# Fitting a nanobody to a PqqD family protein

A methionine, flexible and nonpolar, lies amid the largely helical site where a nanobody is modelled against a PqqD family protein from Bacillota. All structures and binding effects here are inferred by computation, not observed in experiments.

Target sequence: MYDFTKPKQKTLPVKLKNGKVIVLLPPNGYVLEAISEMQSSDETEAVKNIYSVFQQLLNQNKNGFKISRNDVFSYDVEEIQDFIANEYMDFVLSIQKDPN

Starting nanobody: EVQLVESGGGLVQAGGSLRLSCAASIFTFSHYASGWYRQAPGKQRVVVASIRDDGSTKYSNSVKGRFTISRDNAKNTVYLQMNSLKPEDTAVYYCAKVAQLYYGGSTYYYYYWGQGTQVTVSS

A model of the two together, with the target as the first chain:
């Protein structure tokens, strides 16, 4: 029996620098729009946008954790870029190819 | 910082061939499309060839039949074989990885670019 009350979403577990494990949900439209807009920004705005995008995607979690601006500012821009481009984007793209 | 590295550019006479390579050290290619773009001096960057994750390819009309895009996923590398080169092919060639994301009837694009490699075709 198919159960419409059970979530079937793919998730991405992530271990934060503070040692906590959070389980990310697929991005909502705001996160996707923010990722697209990073490419249109000048260099200074791109750095600010990366931290905002990282905070937004981390806050799409099933654990109920609230990720503050200070939590994400402890990360280097390069490591955020690497995570988004590799692990996160692979997660998002795999959902579109195999949504179940 | 720069995680896509183009190589294989240079100076070649018209009618010659070059093979460009684009290596990624930290990216997987499994879900990204890949492409080669070029920018002649004073011009906009334009697509030359693309290959999607399903292996399908597209070429600009100006290079169709002369250029071939290919990939080696085990090496995280994309290639552009350029045959029958013309002076008009002179440009900086860029490799790119492209994520094409669909949500709510909209398409969102995320590009990751290499630094570029110069190709110069002399008469």
């Amino acid at each position: 029996m198919y159960d419409f009350t059970k979530p079937k979403q793919k998730t991405l577990p992530v271990k934060l620098k503070n040692g906590k494990v959070i389980v990310l949900l697929p991005p909502n439209g705001y996160v996707l729009e923010a990722i697209s807009e990073m490419q249109s920004s000048d260099e200074t705005e791109a750095v600010k946008n990366i931290y905002s995008v990282f905070q937004q995607l981390l806050n799409q979690n099933k654990n109920g954790f609230k990720i503050s601006r200070n939590d994400v500012f402890s990360y280097d821009v390069e490591e955020i870029q690497d995570f988004i481009a590799n692990e996160y984007m692979d997660f998002v793209l795999s959902i579109q190819k195999d949504p179940n | 910082e720069v995680q896509l590295v183009e190589s294989g550019g240079g100076l070649v006479q018209a009618g010659g061939s070059l093979r460009l390579s684009c290596a990624a050290s930290i990216f997987t290619f499994s879900h990204y499309a890949s492409g080669w773009y070029r920018q002649a001096p004073g011009k906009q960057r334009v697509v030359v060839a693309s290959i999607r994750d399903d292996g399908s390819t597209k070429y600009s009309n100006s290079v169709k039949g002369r250029f071939t895009i290919s990939r080696d996923n085990a090496k995280n590398t994309v290639y552009l074989q350029m045959n029958s080169l013309k002076p008009e092919d002179t440009a900086v060639y860029y490799c790119a990885k492209v994520a094409q994301l669909y949500y709510g009837g909209s398409t969102y694009y995320y590009y990751y670019w290499g630094q570029g490699t110069q190709v110069t075709v002399s008469s």

Numbering is sequential along each chain and follows no antibody scheme. The methionine is target M89, and the nanobody approaches it with two of its binding loops, CDR1 and CDR3. Each round edits the incumbent, the best design so far, and is judged against it.

## Round 1: L101E

Problem: What happens when L101E puts a negative charge in CDR3?

Solution: Predicted binding is weaker. Leucine rests against target L32, M89 and L93, whereas the glutamate variant cannot be placed reliably. That nonpolar patch probably offers a charge no compensation for losing its water.

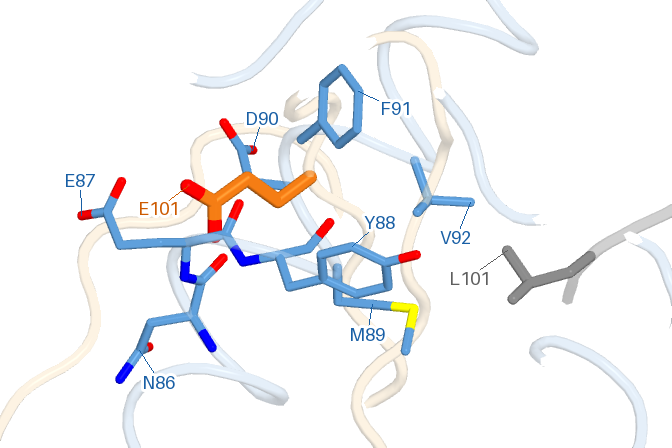
L101E laid onto the earlier pose near target M89 and V92, with the old side chain gray, the new one orange and target residues blue. In every panel, a dashed line is a polar contact in that particular model; the description keeps to bonds found in a majority of the models.

## Round 2: Q100M, L101F and Y108E

Problem: How do Q100M, L101F and Y108E fare together in CDR3?

Solution: The variant underperforms in silico, with no dependable pose. In the incumbent, Q100 grazes target L93 and Q96, L101 occupies the nonpolar patch, and Y108 lies against target L32 and E33. Crowding by phenylalanine or repulsion from E33 could contribute.

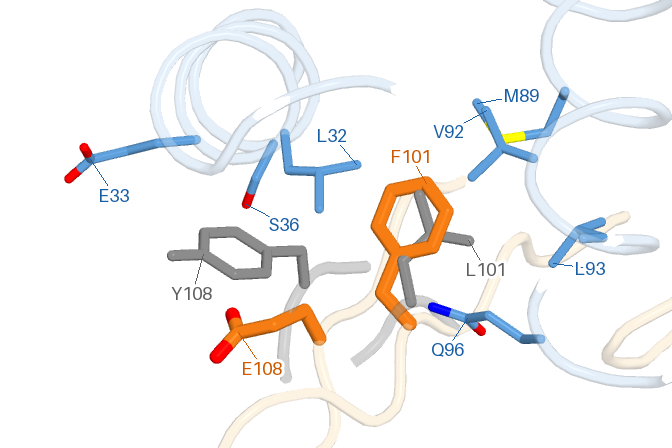
L101F and Y108E laid onto the earlier pose, with target L32, E33, M89 and L93.

## Round 3: H31I, A99L and L101I

Problem: What comes of combining H31I in CDR1 with A99L and L101I in CDR3?

Solution: The combination ranks worse. Binder H31 originally meets target L93, S94 and K97, while binder A99 and L101 share target M89 and L93. The new arrangement is uncertain, and no single edit can be blamed.

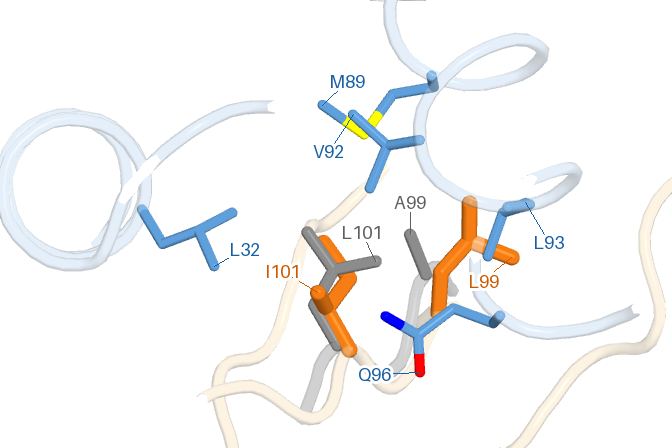
L101I and A99L with target L32, M89, V92 and L93.

## Round 4: Y110V

Problem: Y110V trades a CDR3 ring for a small branched side chain; what follows?

Solution: The modelled interaction gets weaker. Tyrosine spans target I35, Q39, A85 and M89. Valine is probably too short to do likewise, though the variant gives no trustworthy pose to inspect.

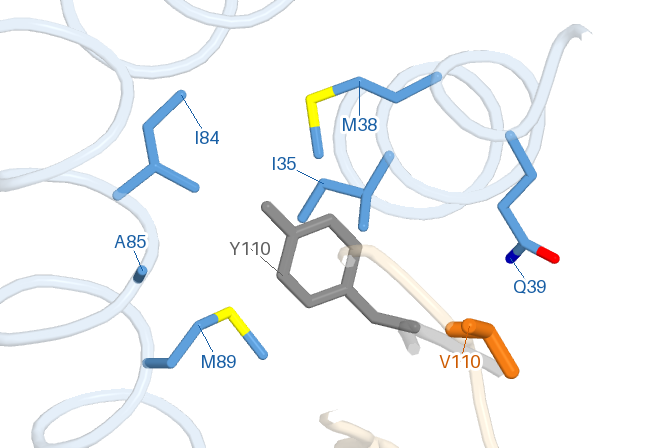
Y110V with target I35, Q39, A85 and M89.

## Round 5: L101I

Problem: What does L101I do on its own?

Solution: It outperforms the start in silico and becomes the incumbent. Isoleucine keeps the contacts with target L32 and M89 but exchanges L93 for V92. Branching nearer the backbone may suit this patch. The setback in round 3 therefore seems to involve H31I, A99L or the combination.

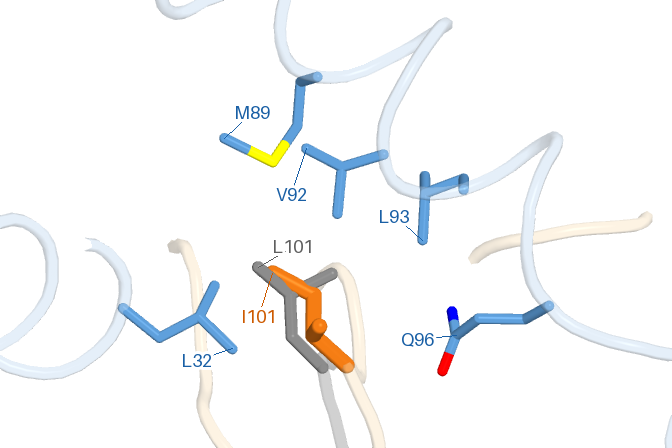
L101I with target L32, M89, V92 and L93.

## Round 6: H31L, Q100E and G105D

Problem: How does the incumbent respond to H31L in CDR1 plus Q100E and G105D in CDR3?

Solution: Predicted binding is stronger, and all three are kept. Where the incumbent's H31 only brushes target L93, leucine settles against D90, L93 and K97. Position 100 goes from glancing contacts to a backbone hydrogen bond with target Q96, while position 105 has no lasting contact either way. Binder Y32 also gains a hydrogen bond to target D90. Closer packing may help, but the credit cannot be divided.

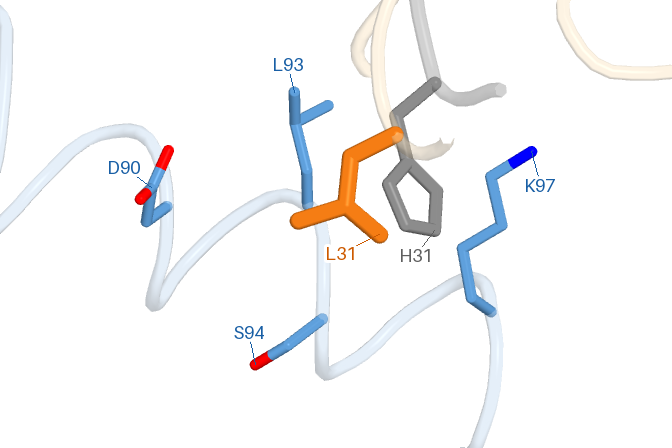
H31L with target D90, L93, S94 and K97.

## Round 7: Y112R

Problem: What is the effect of Y112R, a positive charge at the end of CDR3?

Solution: The edit is computed to be favorable and carries forward. Tyrosine hydrogen-bonds to the backbone of target A85. Arginine gives up that bond, stays against A85 and forms a salt bridge with target D82, a plausible source of the gain. Binder K97 also acquires a hydrogen bond to target N86, and binder Y110 reaches target I84.

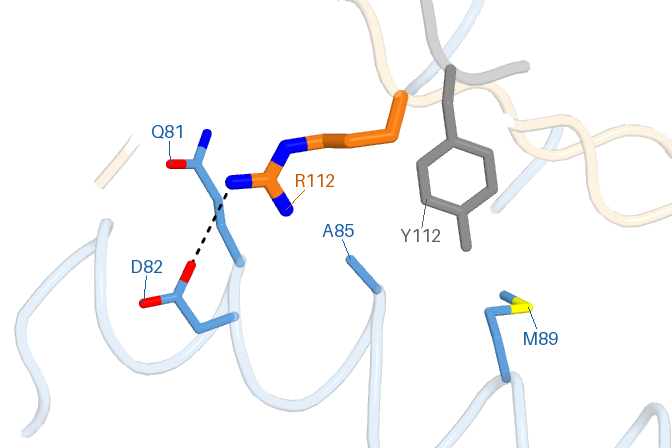
Y112R with target Q81, D82 and A85.

## Round 8: T28H, S30W and A99Y

Problem: How do larger side chains fare, with T28H and S30W in CDR1 and A99Y in CDR3?

Solution: This variant ranks far worse, and its placement is unresolved. Beforehand, binder T28 hydrogen-bonds to target D90, S30 skims target K97, and A99 sits against target M89 and L93. A ring may not fit where alanine does, although any of the three edits could be responsible.

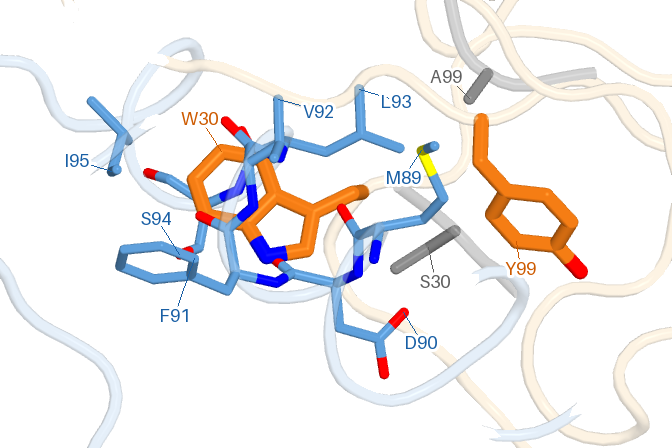
S30W and A99Y laid onto the earlier pose, with target M89, D90 and L93.

## Round 9: Y32V

Problem: What happens when Y32V puts valine in CDR1?

Solution: Predicted binding is much weaker. Tyrosine covers target M89 and L93 and hydrogen-bonds to both the side chain and backbone of D90; valine holds no steady contact. Binder K97 also loses its bonds to target A85 and N86, and binder A99 leaves target M89. New contacts elsewhere with target Q96 and Q39 apparently cannot compensate.

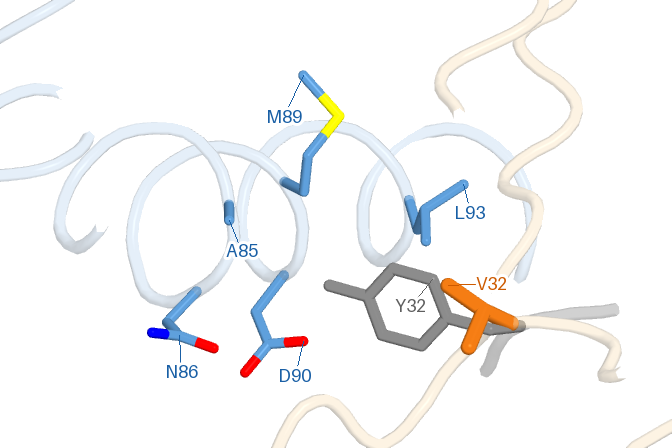
Y32V with target M89, D90 and L93.

## Round 10: I101L

Problem: With other edits now in place, what does restoring leucine through I101L do?

Solution: It underperforms in silico, so isoleucine stays. Contact shifts from target V92 back to L93. Binder K97 and Y103 lose hydrogen bonds to target N86 and G29, respectively, and binder R112 loses its salt bridge. Shape at position 101 seems to influence how the whole loop sits.

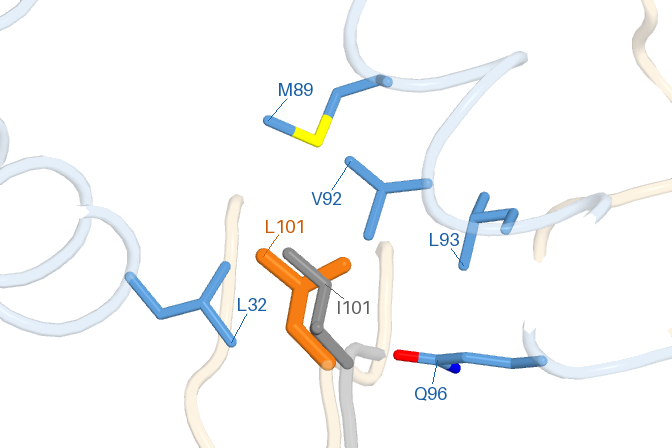
I101L with target L32, M89, V92 and L93.

## Round 11: Y110W

Problem: How does the larger ring of Y110W compare with tyrosine?

Solution: The edit is computed to be unfavorable. Tryptophan retains target I35, Q39, I84, A85 and M89 and adds M38, so the contacts do not explain the result.

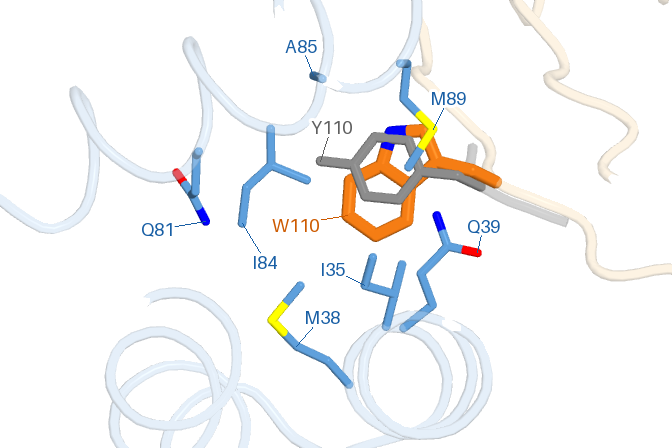
Y110W with target I35, M38, Q39, I84, A85 and M89.

## Round 12: Y103F

Problem: What changes when Y103F removes a hydroxyl from CDR3?

Solution: Predicted binding is essentially unchanged, and the incumbent stays. Phenylalanine still lies on target N28, G29 and L32 but lacks the hydrogen bond to the G29 backbone. That bond appears to add little, perhaps because water can replace it.

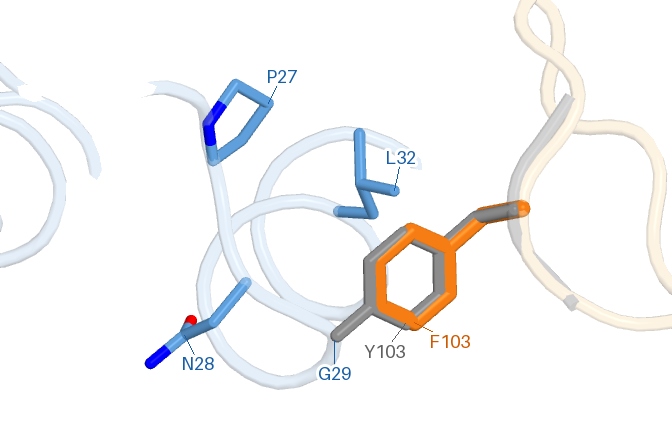
Y103F with target N28, G29 and L32.

## Round 13: L31D and Y103E

Problem: What do two acidic edits, L31D in CDR1 and Y103E in CDR3, do together?

Solution: The modelled interaction gets far weaker, and no reliable pose emerges. The edits remove leucine from beside target D90, L93 and K97, and a ring from target N28, G29 and L32. Lost packing and repulsion from D90 are both plausible, but neither is isolated.

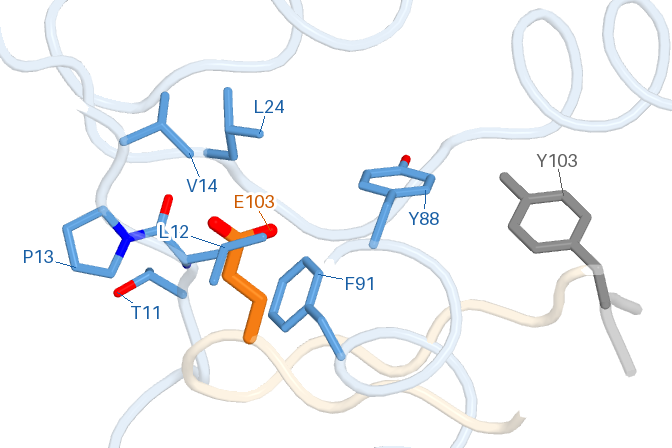
Y103E laid onto the earlier pose, with target L12, P13, L24, Y88 and F91.

## Round 14: Y102D

Problem: Where does Y102D, a single acidic edit in CDR3, leave the design?

Solution: It ranks far worse. Binder Y102 makes a backbone hydrogen bond with target Q96, which aspartate could in principle keep, so that contact is no explanation. Tyrosine may support the loop's shape, but the variant's pose is too uncertain to tell.

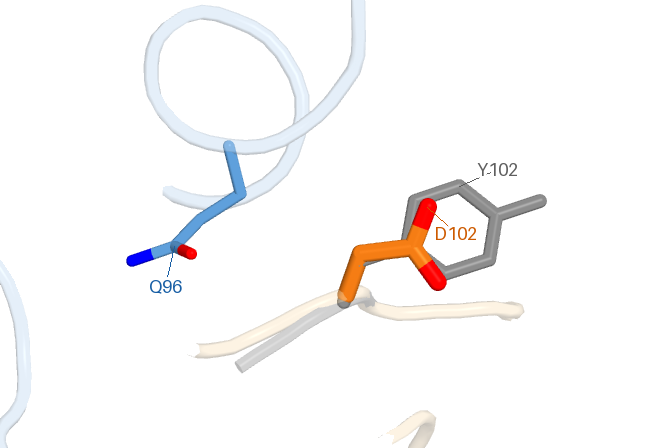
Y102D with target Q96.

## Round 15: A99M

Problem: What results from lengthening a nonpolar CDR3 side chain with A99M?

Solution: The edit is computed to be strongly unfavorable. Alanine tucks against target M89 and L93, while the methionine variant finds no convincing placement. Space is probably tight, consistent with the earlier variants containing A99L and A99Y.

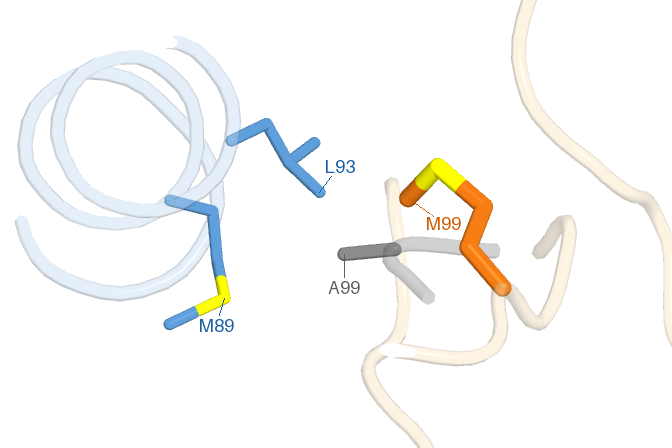
A99M with target M89 and L93.

## Round 16: I26F and T28I

Problem: How does the CDR1 pair I26F and T28I perform?

Solution: The modelled interaction gets stronger, and both edits are kept. Position 26 only grazes target N86 before and after. Threonine's hydrogen bond to target D90 gives way to a backbone hydrogen bond plus packing by isoleucine. Binder L31 gains contact with target S94, and binder K97 with target A85. The added packing may outweigh two apparent costs at target D82: the salt bridge from binder R112 disappears, and the like-charged binder E1 comes close.

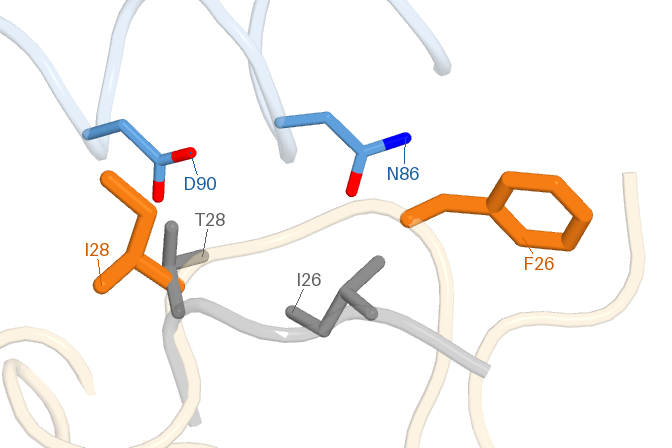
T28I and I26F with target N86 and D90.

## What does this target want from a binder?

The best design overall carries I26F, T28I, H31L, Q100E, L101I, G105D and Y112R. It ranks far better than the start, and its interface is predicted with confidence.

Final nanobody: EVQLVESGGGLVQAGGSLRLSCAASFFIFSLYASGWYRQAPGKQRVVVASIRDDGSTKYSNSVKGRFTISRDNAKNTVYLQMNSLKPEDTAVYYCAKVAEIYYGDSTYYYYRWGQGTQVTVSS

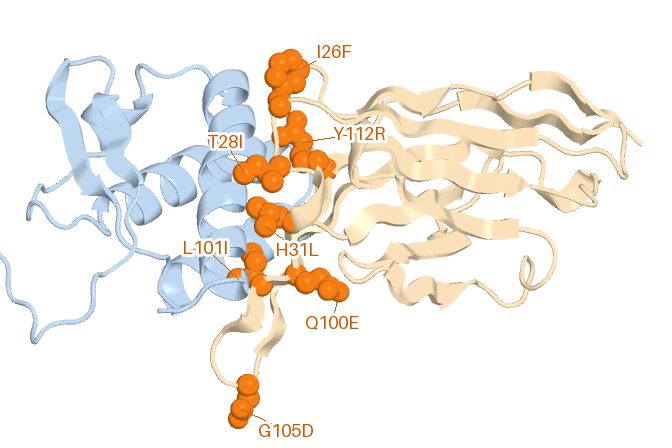
The whole final complex, with the target pale blue, the binder pale orange and side chains that differ from the start as orange spheres.

The predictions favor closely fitted nonpolar side chains around target L32, M89, V92 and L93. On the binder, that means a small alanine at 99, isoleucine over leucine at 101, and tyrosine at 32, which combines packing with hydrogen bonds to target D90. Tyrosine is also preferred at 102 and 110, while either tyrosine or phenylalanine serves at 103.

Around this core, the predictions favor arginine at 112, near target Q81 and A85, although its salt bridge does not persist. Leucine at 31 and isoleucine at 28 add packing around target D90, but each is supported only as part of a group of edits.

The predictions argue against enlarging binder position 99, shrinking 32 or 110 to valine, or placing tryptophan at 110. Acidic side chains are disfavored at 101 and 102, and are suspect at 31, 103 and 108, where they appear only in combinations.